Q: The target is an HTH araC/xylS-type domain-containing protein from Sphingobacteriaceae, and the binder is a nanobody. Each chain is numbered straight through from its first residue.

Target sequence: MEDISTYVGMTRGNLYKKLKALTAKSPVEFIRYIRLQRASQLLQQKKMYINEVAYMVGFQDVNYFRKCFKEEFGFNPTEFAKQFNN

Starting nanobody sequence: QVQLQESGGGLVQPGGSLRLSCAASGSTFRILRMGWYRQAPGKQREPVAISASNGKTLYAEPVKGRFTISRDNAQNKVYLQMNSLKPEDTAVYYCWLRLDGSFGPSWGQGTQVTVSS

Predicted complex (target, then binder):
């Protein structure tokens, strides 16, 4: 079994809470969550095309990425990124 | 399952102010983001303001400079101070949150804000 703490780089307390919340959830849903967190970090740090971010973090479908991102972060990726431009 | 309770909606004249509040209960998990959406008559529900646990705040363009989101992490509450209200701000305002590790967002039942003379 993969070491989830190595995979995500979190504090132990936060990792424990995520594992407890996700014990009834699929591994695919957890990986998607992690991919979305990485996408958010990229969009906060520098200007990037949304399709490039989606593919870089492991989504195969940019439209699905946009939907999942909005569900997680509240704004679509484009509007999210604008908050951090300049 | 987390429960969200909104309050503070009402009727106000143009130029007036309202303060919305939302309290979250029923979760031991860290709240990553809390905020507000709104749905105006005949329009889709849209984000208004989002506060993340790290202190970052995000605003929709139509409300920047007029609305201020704030958060009390100790009480798991989020507030929306709405100043300089306009008739176009008339909508049902919904509390929204994301828990660390959850599948999707949680929604409140909504509170009506009406800006009319």
């Amino acid at each position: 079994m993969e070491d989830i703490s190595t995979y995500v780089g979190m504090t132990r307390g936060n990792l424990y809470k995520k594992l407890k919340a996700l014990t009834a959830k699929s591994p695919v849903e957890f990986i998607r969550y992690i991919r979305l967190q990485r996408a958010s970090q990229l969009l906060q740090q520098k200007k990037m095309y949304i399709n490039e971010v989606a593919y870089m973090v492991g989504f195969q479908d940019v439209n699905y990425f946009r939907k999942c991102f909005k569900e997680e972060f509240g704004f679509n990726p484009t509007e999210f990124a604008k908050q951090f431009n300049n | 399952q987390v429960q969200l309770q909104e309050s503070g909606g009402g009727l106000v004249q143009p130029g007036g102010s309202l303060r919305l509040s939302c309290a979250a209960s029923g979760s031991t998990f860290r709240i990553l983001r809390m905020g507000w959406y709104r749905q105006a008559p005949g329009k889709q529900r849209e984000p208004v303001a989002i506060s993340a646990s790290n202190g970052k705040t995000l605003y929709a363009e139509p409300v920047k400079g007029r609305f201020t989101i704030s958060r009390d992490n100790a009480q798991n509450k989020v507030y929306l101070q709405m100043n300089s209200l306009k008739p176009e701000d008339t909508a049902v305002y919904y509390c929204w949150l994301r828990l660390d590790g959850s599948f999707g967002p949680s929604w409140g039942q909504g509170t009506q804000v009406t800006v009319s003379s």

The structures and the outcomes are both computed: each binding effect is read from a predicted complex and has not been measured. The starting nanobody is the first incumbent. Is Y59Q, at the end of CDR2, an upgrade?

A: No, a downgrade, by a plain margin in the predictions. In the incumbent, the backbone of binder Y59 hydrogen-bonds to target Q83. With Q59 the model no longer settles on a trustworthy placement, so there is no new contact to read. A backbone bond doesn't strictly need the tyrosine side chain, so the contacts alone don't explain the drop. Y59 stays.

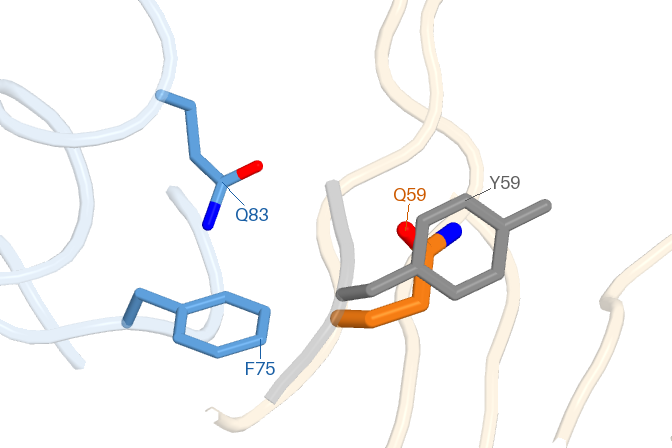
Y59Q, with the old side chain in gray, the new one in orange and target residues F75 and Q83 in blue. Here and below, any dashes link polar atoms that lie close in one sampled model; the text goes by what most predictions agree on, which may be fewer bonds.

Q: Thinking about F29W/L58M/F103Q for the binder, which touches CDR1, CDR2 and CDR3 at once. Worth it?

A: Not for binding; no real change is predicted. F29 only grazes target A21, and W29 finds no steady partner. L58 lies against target F75, F80, Q83 and F84; M58 keeps all of these but F84. F103 packs against target K25 and E29, while Q103 makes only light contact with A24 and E29. Elsewhere, binder Y37 picks up target K70. Small losses and a small gain may roughly cancel, but the three substitutions can't be separated here. None is carried forward.

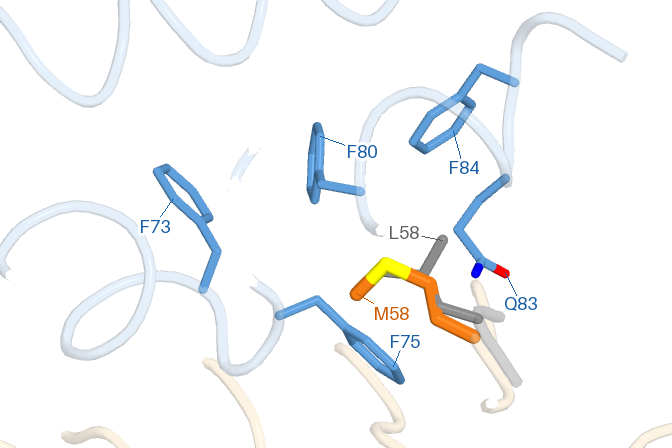
L58M from the triple variant, with target residues F73, F75, F80, Q83 and F84.

Q: Is the binder predicted to bind better or worse after L32R, in CDR1?

A: Worse, and by a large predicted margin. L32 is a modest greasy contact, lightly touching target Y33 and E72. The R32 variant has no reliable predicted pose. Target E72 might seem to welcome a positive charge, but binder R33 and R98 already pair with it. A likely reason for the loss is that a third arginine crowds like charge into that spot. L32 remains.

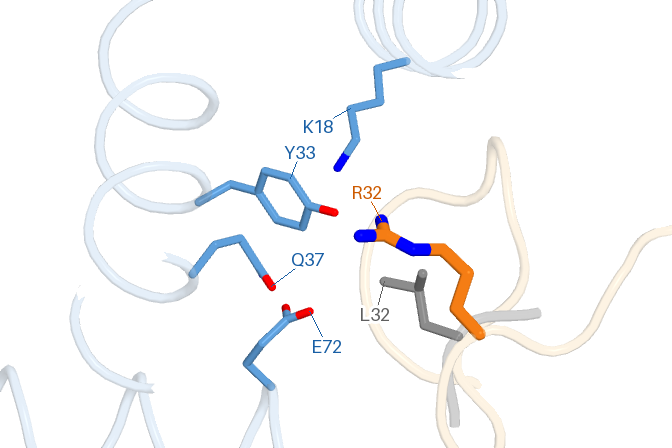
L32R, with the variant laid onto the earlier design's pose, near target K18, Y33, Q37 and E72.

Q: Could you be kind and say whether after F103D, in CDR3, the binder is expected to attach to the target better than before?

A: No, it attaches much less well, according to the predictions. F103 rests its ring on target K25 and E29. D103 gives up that broad surface and brings a negative charge towards E29, which is also negative. K25 could in principle attract it, but the model finds no dependable placement for the variant. Repulsion from E29 and the lost ring are plausible causes. F103 stays in the incumbent.

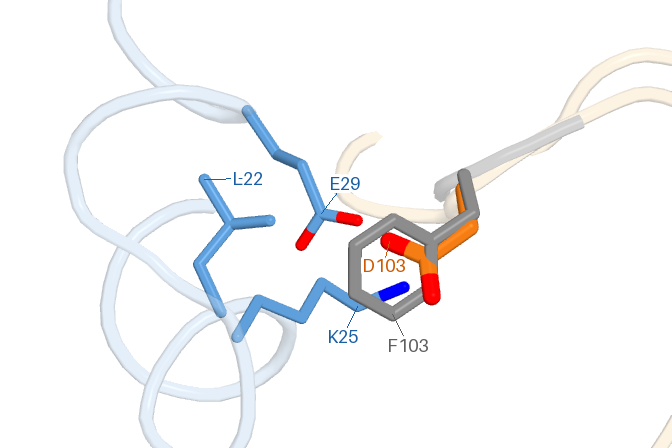
F103D, with the variant laid onto the earlier design's pose, near target L22, K25 and E29.

Q: Relative to the incumbent, is the R30S/L58V/F103H variant, with one substitution in each CDR, a tighter or a looser binder of the target in the predictions?

A: Looser, by a large predicted margin. R30 has no steady target contact to lose. L58 covers target F75, F80, Q83 and F84, and V58 is a shorter side chain with less surface to offer them. F103 packs on target K25 and E29, and H103 is more polar. The variant gets no confident placement, so its new contacts can't be read. Poorer filling around position 58 is one possible reason, but nothing here isolates it from the other two changes. All three are dropped.

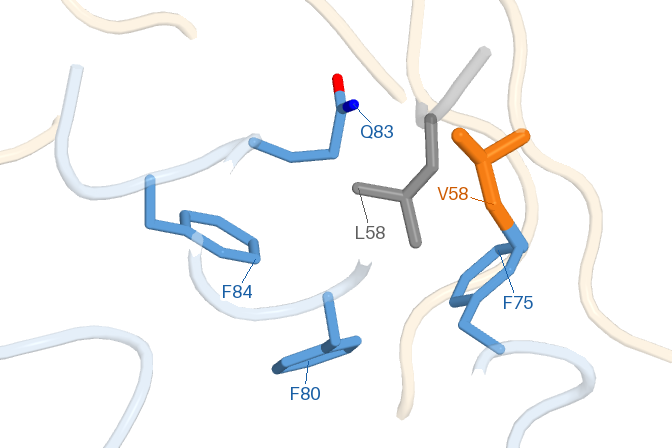
L58V from the triple variant, with target residues F75, F80, Q83 and F84.

Q: Tell me whether the R98L variant, changed in CDR3, gains or loses predicted affinity for the target.

A: It loses affinity, and the predicted loss is large. R98 forms a salt bridge with target E72 and lies against it. L98 has a fair amount of greasy surface but no charge, so that salt bridge can't form, and the predicted pose becomes unreliable. The missing positive charge is the likely reason. R98 is kept.

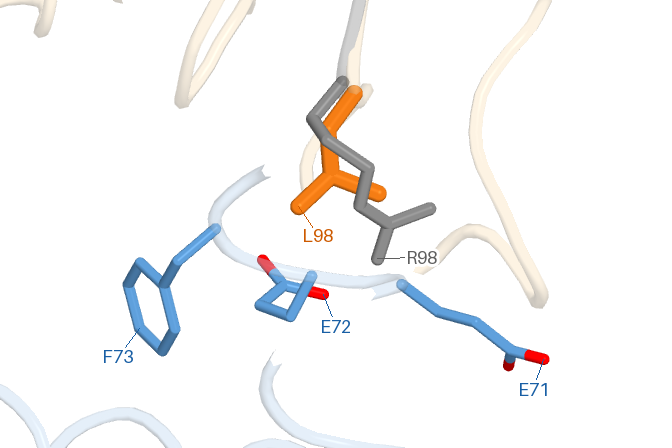
R98L, with the variant laid onto the earlier design's pose, near target E71, E72 and F73.

Q: Is K56R, in CDR2, an upgrade?

A: No, a downgrade, with a plain loss predicted. K56 packs along target F84. R56 keeps the positive charge but has a bulkier end group, and the variant is not placed with confidence. Charge is unlikely to be the explanation, since it is unchanged. Shape might matter, but the contacts don't settle it. K56 stays.

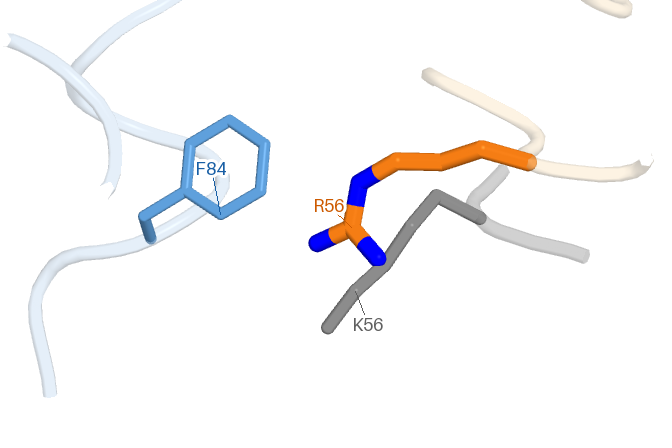
K56R beside target F84.

Q: Thinking about F29G for the binder, in CDR1. Worth it?

A: Probably not; binding is predicted to fall by a plain margin. F29 makes only a glancing contact with target A21, so that touch hardly accounts for the result. Glycine removes the whole side chain and allows the backbone more freedom, so a less settled CDR1 is a reasonable guess. The variant's pose is too uncertain to confirm it. F29 remains.

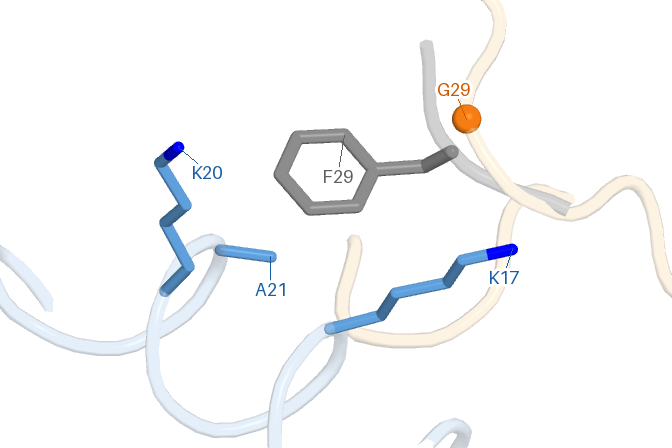
F29G, with the variant laid onto the earlier design's pose, near target K17, K20 and A21.

Q: Is the binder predicted to bind better or worse after A52L/D100N/F103Y, with one change in CDR2 and two in CDR3?

A: Better, by a plain predicted margin. A52 has no steady target contact, whereas L52 packs on target F80. N100 keeps the light touch on Y33 that D100 had. Y103 sits more loosely than F103, brushing target A24 and E29 instead of packing on K25 and E29. Around them, binder P47 reaches target G74 and N54 hydrogen-bonds to Q44, while Y37 leaves G74 and W96 leaves F73 and G74. The new greasy contact from L52 is a plausible contributor, but the three substitutions were never tested apart. All three carry forward, so this variant is the new incumbent.

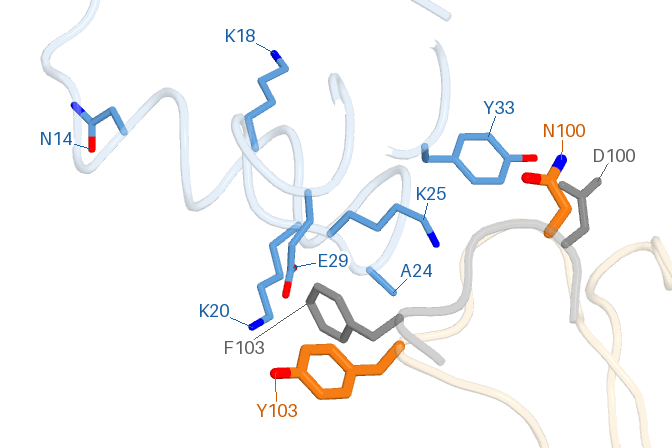
F103Y and D100N, with target residues N14, K18, K20, A24, K25, E29 and Y33.

Q: Could you be kind and say whether after S102F, in CDR3, the binder is expected to attach to the target better than before?

A: No, about as before, in the model's view. S102 only skims target T23 and K25, while F102 packs on T23 and F30. That looks like extra aromatic contact, yet no gain is predicted, and the contacts don't show what offsets it. S102 stays.

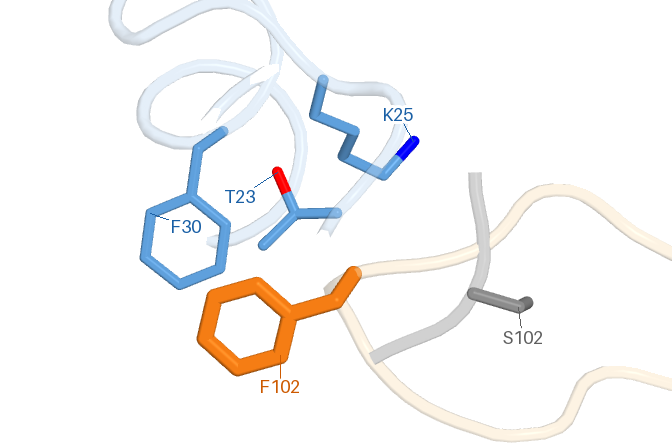
S102F, with the old binder laid onto the new pose, near target T23, K25 and F30.

Q: Relative to the incumbent, is the L58K variant, changed in CDR2, a tighter or a looser binder of the target in the predictions?

A: Looser, and by a large predicted margin. L58 sits among target F75, F80, Q83 and F84, a mostly aromatic group. K58 places a positive charge there, and the model finds no confident arrangement. The likely cause is the cost of burying a charge among greasy rings. L58 is retained.

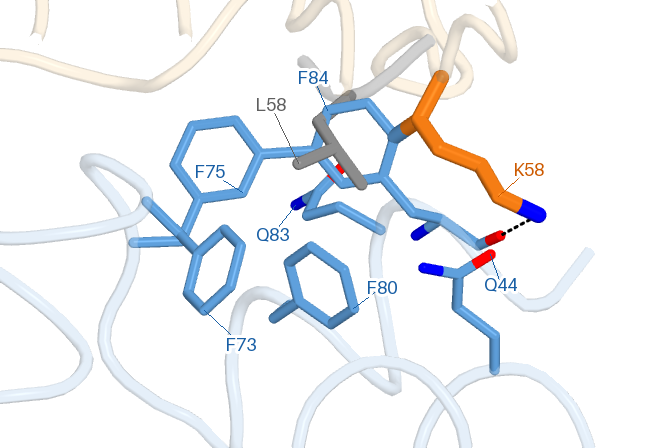
L58K, with target residues Q44, F73, F75, F80, Q83 and F84.

Q: Tell me whether the N100P variant, changed in CDR3, gains or loses predicted affinity for the target.

A: It gains affinity, by a plain margin in the predictions. N100 grazes target Y33; P100 does the same and also touches T23 lightly. Binder I50 now packs on target G74 as well. Those direct gains are small, so part of the benefit may come from proline's stiffness holding the loop in shape, though that is an inference. As the only substitution made, it can take the credit. P100 joins L52 and Y103 in the new incumbent.

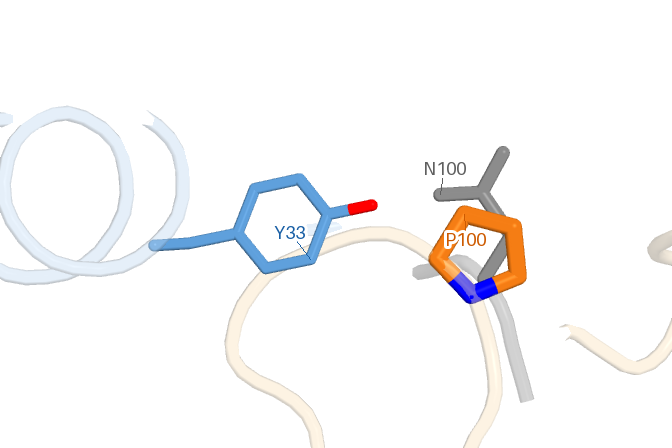
N100P beside target Y33.

Q: Is I50F, in CDR2, an upgrade?

A: No, a downgrade, and a large one by prediction. I50 packs on target G74 and F75; F50 holds on to F75 but loses G74. The disturbance spreads: binder L32 no longer packs on target Y33, nor R33 on E72. The backbone of binder G101 gains a hydrogen bond to Y33, but that doesn't make up for it. The larger ring probably doesn't fit without shifting its neighbours. I50 stays.

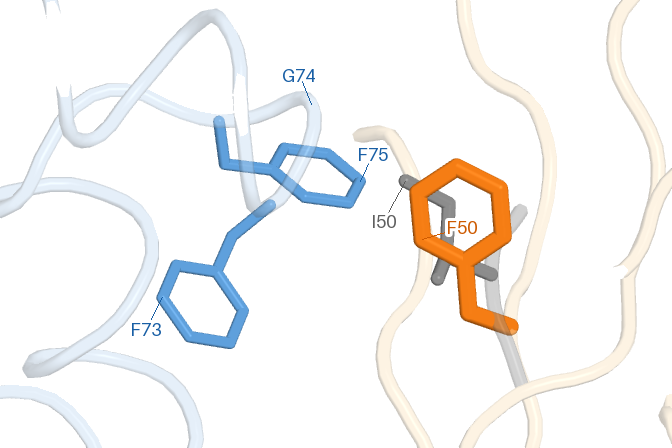
I50F, with target residues F73, G74 and F75.

Q: Thinking about S102R for the binder, in CDR3. Worth it?

A: Probably not; a large fall in binding is predicted. In this incumbent, S102 packs on target A24 and E29. R102 barely meets K25 instead, and binder I50 loses its contact with G74. Arginine and K25 are both positive, so repulsion is a likely part of the problem. S102 is kept.

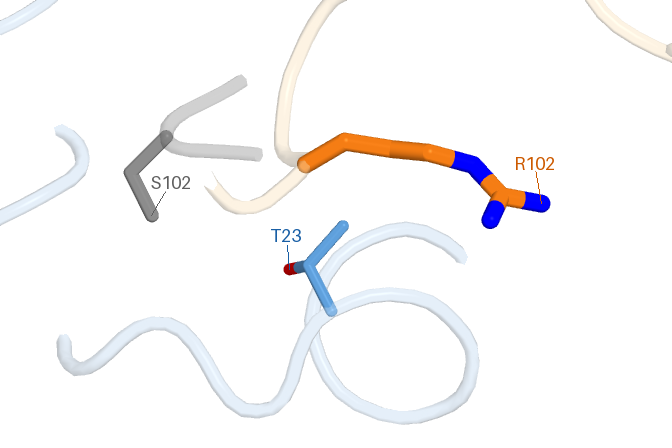
S102R, with the old binder laid onto the new pose, near target T23.

Q: Is the binder predicted to bind better or worse after L32I/I50L/Y103S, one substitution in each CDR?

A: Worse, by a plain predicted margin. L32 packs on target Y33, but I32 only brushes it. I50 covers G74 and F75, but L50 keeps just F75. Y103 lightly touches L22, T23 and A24, while S103 has only a faint contact with K25. Binder K64 gains packing on target Q83, but binder R98 now lies close to K25, another positive charge. The overall loosening fits the result, though no single substitution can be blamed. None is carried forward.

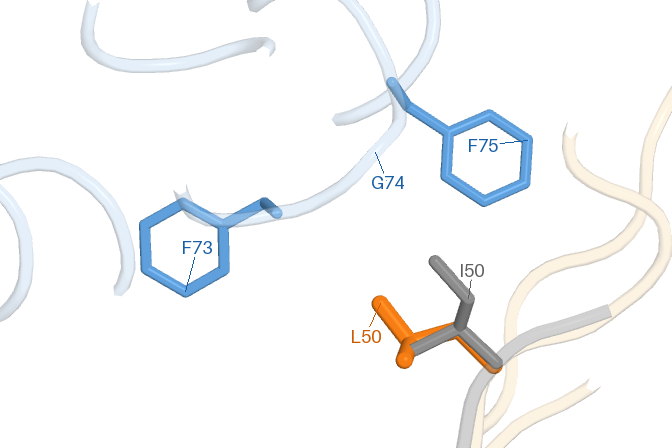
I50L from the triple variant, with target residues F73, G74 and F75.

Q: Could you be kind and say whether after R98Y, in CDR3, the binder is expected to attach to the target better than before?

A: No, it attaches far less well, the predictions suggest. R98 has a salt bridge with target E72, packs on it, and hydrogen-bonds through its side chain to the backbone of E71. Y98 only grazes K25 and E72. Binder L32 also loses Y33, and I50 loses G74, while K64 gains Q83. Tyrosine is polar and aromatic but can't supply arginine's positive charge, which is the likeliest reason. R98 stays.

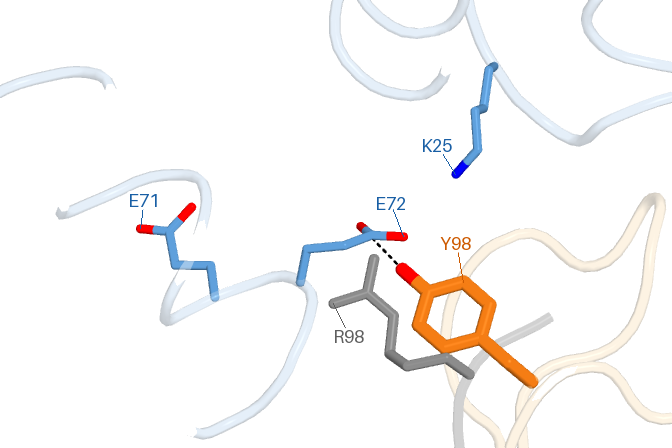
R98Y, with target residues K25, E71 and E72.

Q: Relative to the incumbent, is the L58W variant, changed in CDR2, a tighter or a looser binder of the target in the predictions?

A: Looser, by a large predicted margin. L58 packs on target F75, F80, Q83 and F84. W58 is greasy and aromatic, which might seem to suit those rings, but the model finds no reliable pose for it. Tryptophan's bulk is the probable obstacle. L58 holds its place.

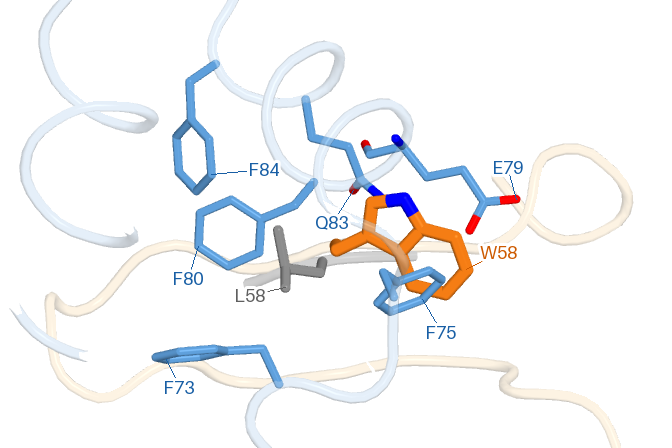
L58W, with the variant laid onto the earlier design's pose, near target F73, F75, E79, F80, Q83 and F84.

Q: Tell me whether the S53E variant, changed in CDR2, gains or loses predicted affinity for the target.

A: It gains affinity, by a plain predicted margin. S53 has no steady target contact, and E53 makes only a light one with target Q37, a polar neighbour that suits a polar side chain. Binder W96 also packs on target E72 and F73 in the new pose. The direct touch is too slight to explain the gain fully, and the contacts don't show why W96 moves. E53 is carried forward.

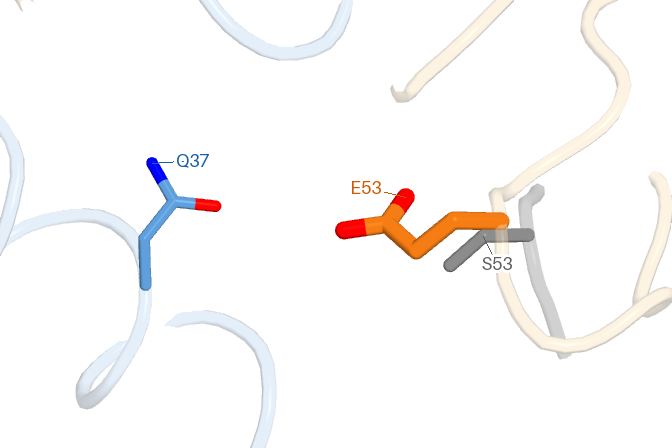
S53E beside target Q37.

Q: Which design is the best overall, and how does it differ from the start?

A: The S53E variant is the final incumbent. It carries A52L, S53E, D100P and F103Y relative to the starting nanobody, and its predicted binding is far stronger than that of the start.

Final nanobody sequence: QVQLQESGGGLVQPGGSLRLSCAASGSTFRILRMGWYRQAPGKQREPVAISLENGKTLYAEPVKGRFTISRDNAQNKVYLQMNSLKPEDTAVYYCWLRLPGSYGPSWGQGTQVTVSS

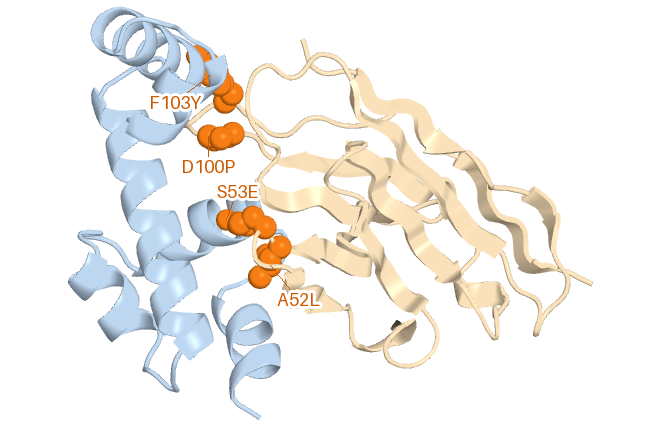
The whole final complex, with the target in pale blue, the binder in pale orange and the side chains that differ from the start as orange spheres.

Q: So what does this target want from a binder?

A: The predictions favor a positive charge facing target E72 and a well-fitted greasy patch against G74, F75, F80 and F84. Position 98 needs arginine: leucine and tyrosine both lose badly. R33 also pairs with E72, but it was never varied, so its importance is inferred from its contacts.

Position 58 wants a medium-sized greasy side chain. Leucine is the best choice seen; lysine and tryptophan are both predicted to be much worse. Methionine appears in a roughly neutral combination and valine in a poor one, so neither is judged alone. At 50, isoleucine fits beside G74 and F75, and phenylalanine is strongly disfavored. Leucine at 52 adds contact with F80, though its benefit was seen only alongside other changes.

K56 and Y59 are best left alone, even though the contacts don't fully say why. In CDR1, keep L32 and avoid arginine there; keep F29 rather than glycine.

In the rest of CDR3, proline at 100 is favored on its own evidence. Position 103 accepts tyrosine within a successful combination, but aspartate is a poor choice near E29. At 102, serine is enough: phenylalanine adds nothing, and arginine near K25 is costly. Glutamate at 53, near Q37, is a favorable polar addition.

In short, the predictions favor matching E72 with arginine, filling the greasy patch without overfilling it, and keeping extra positive charge away from K25.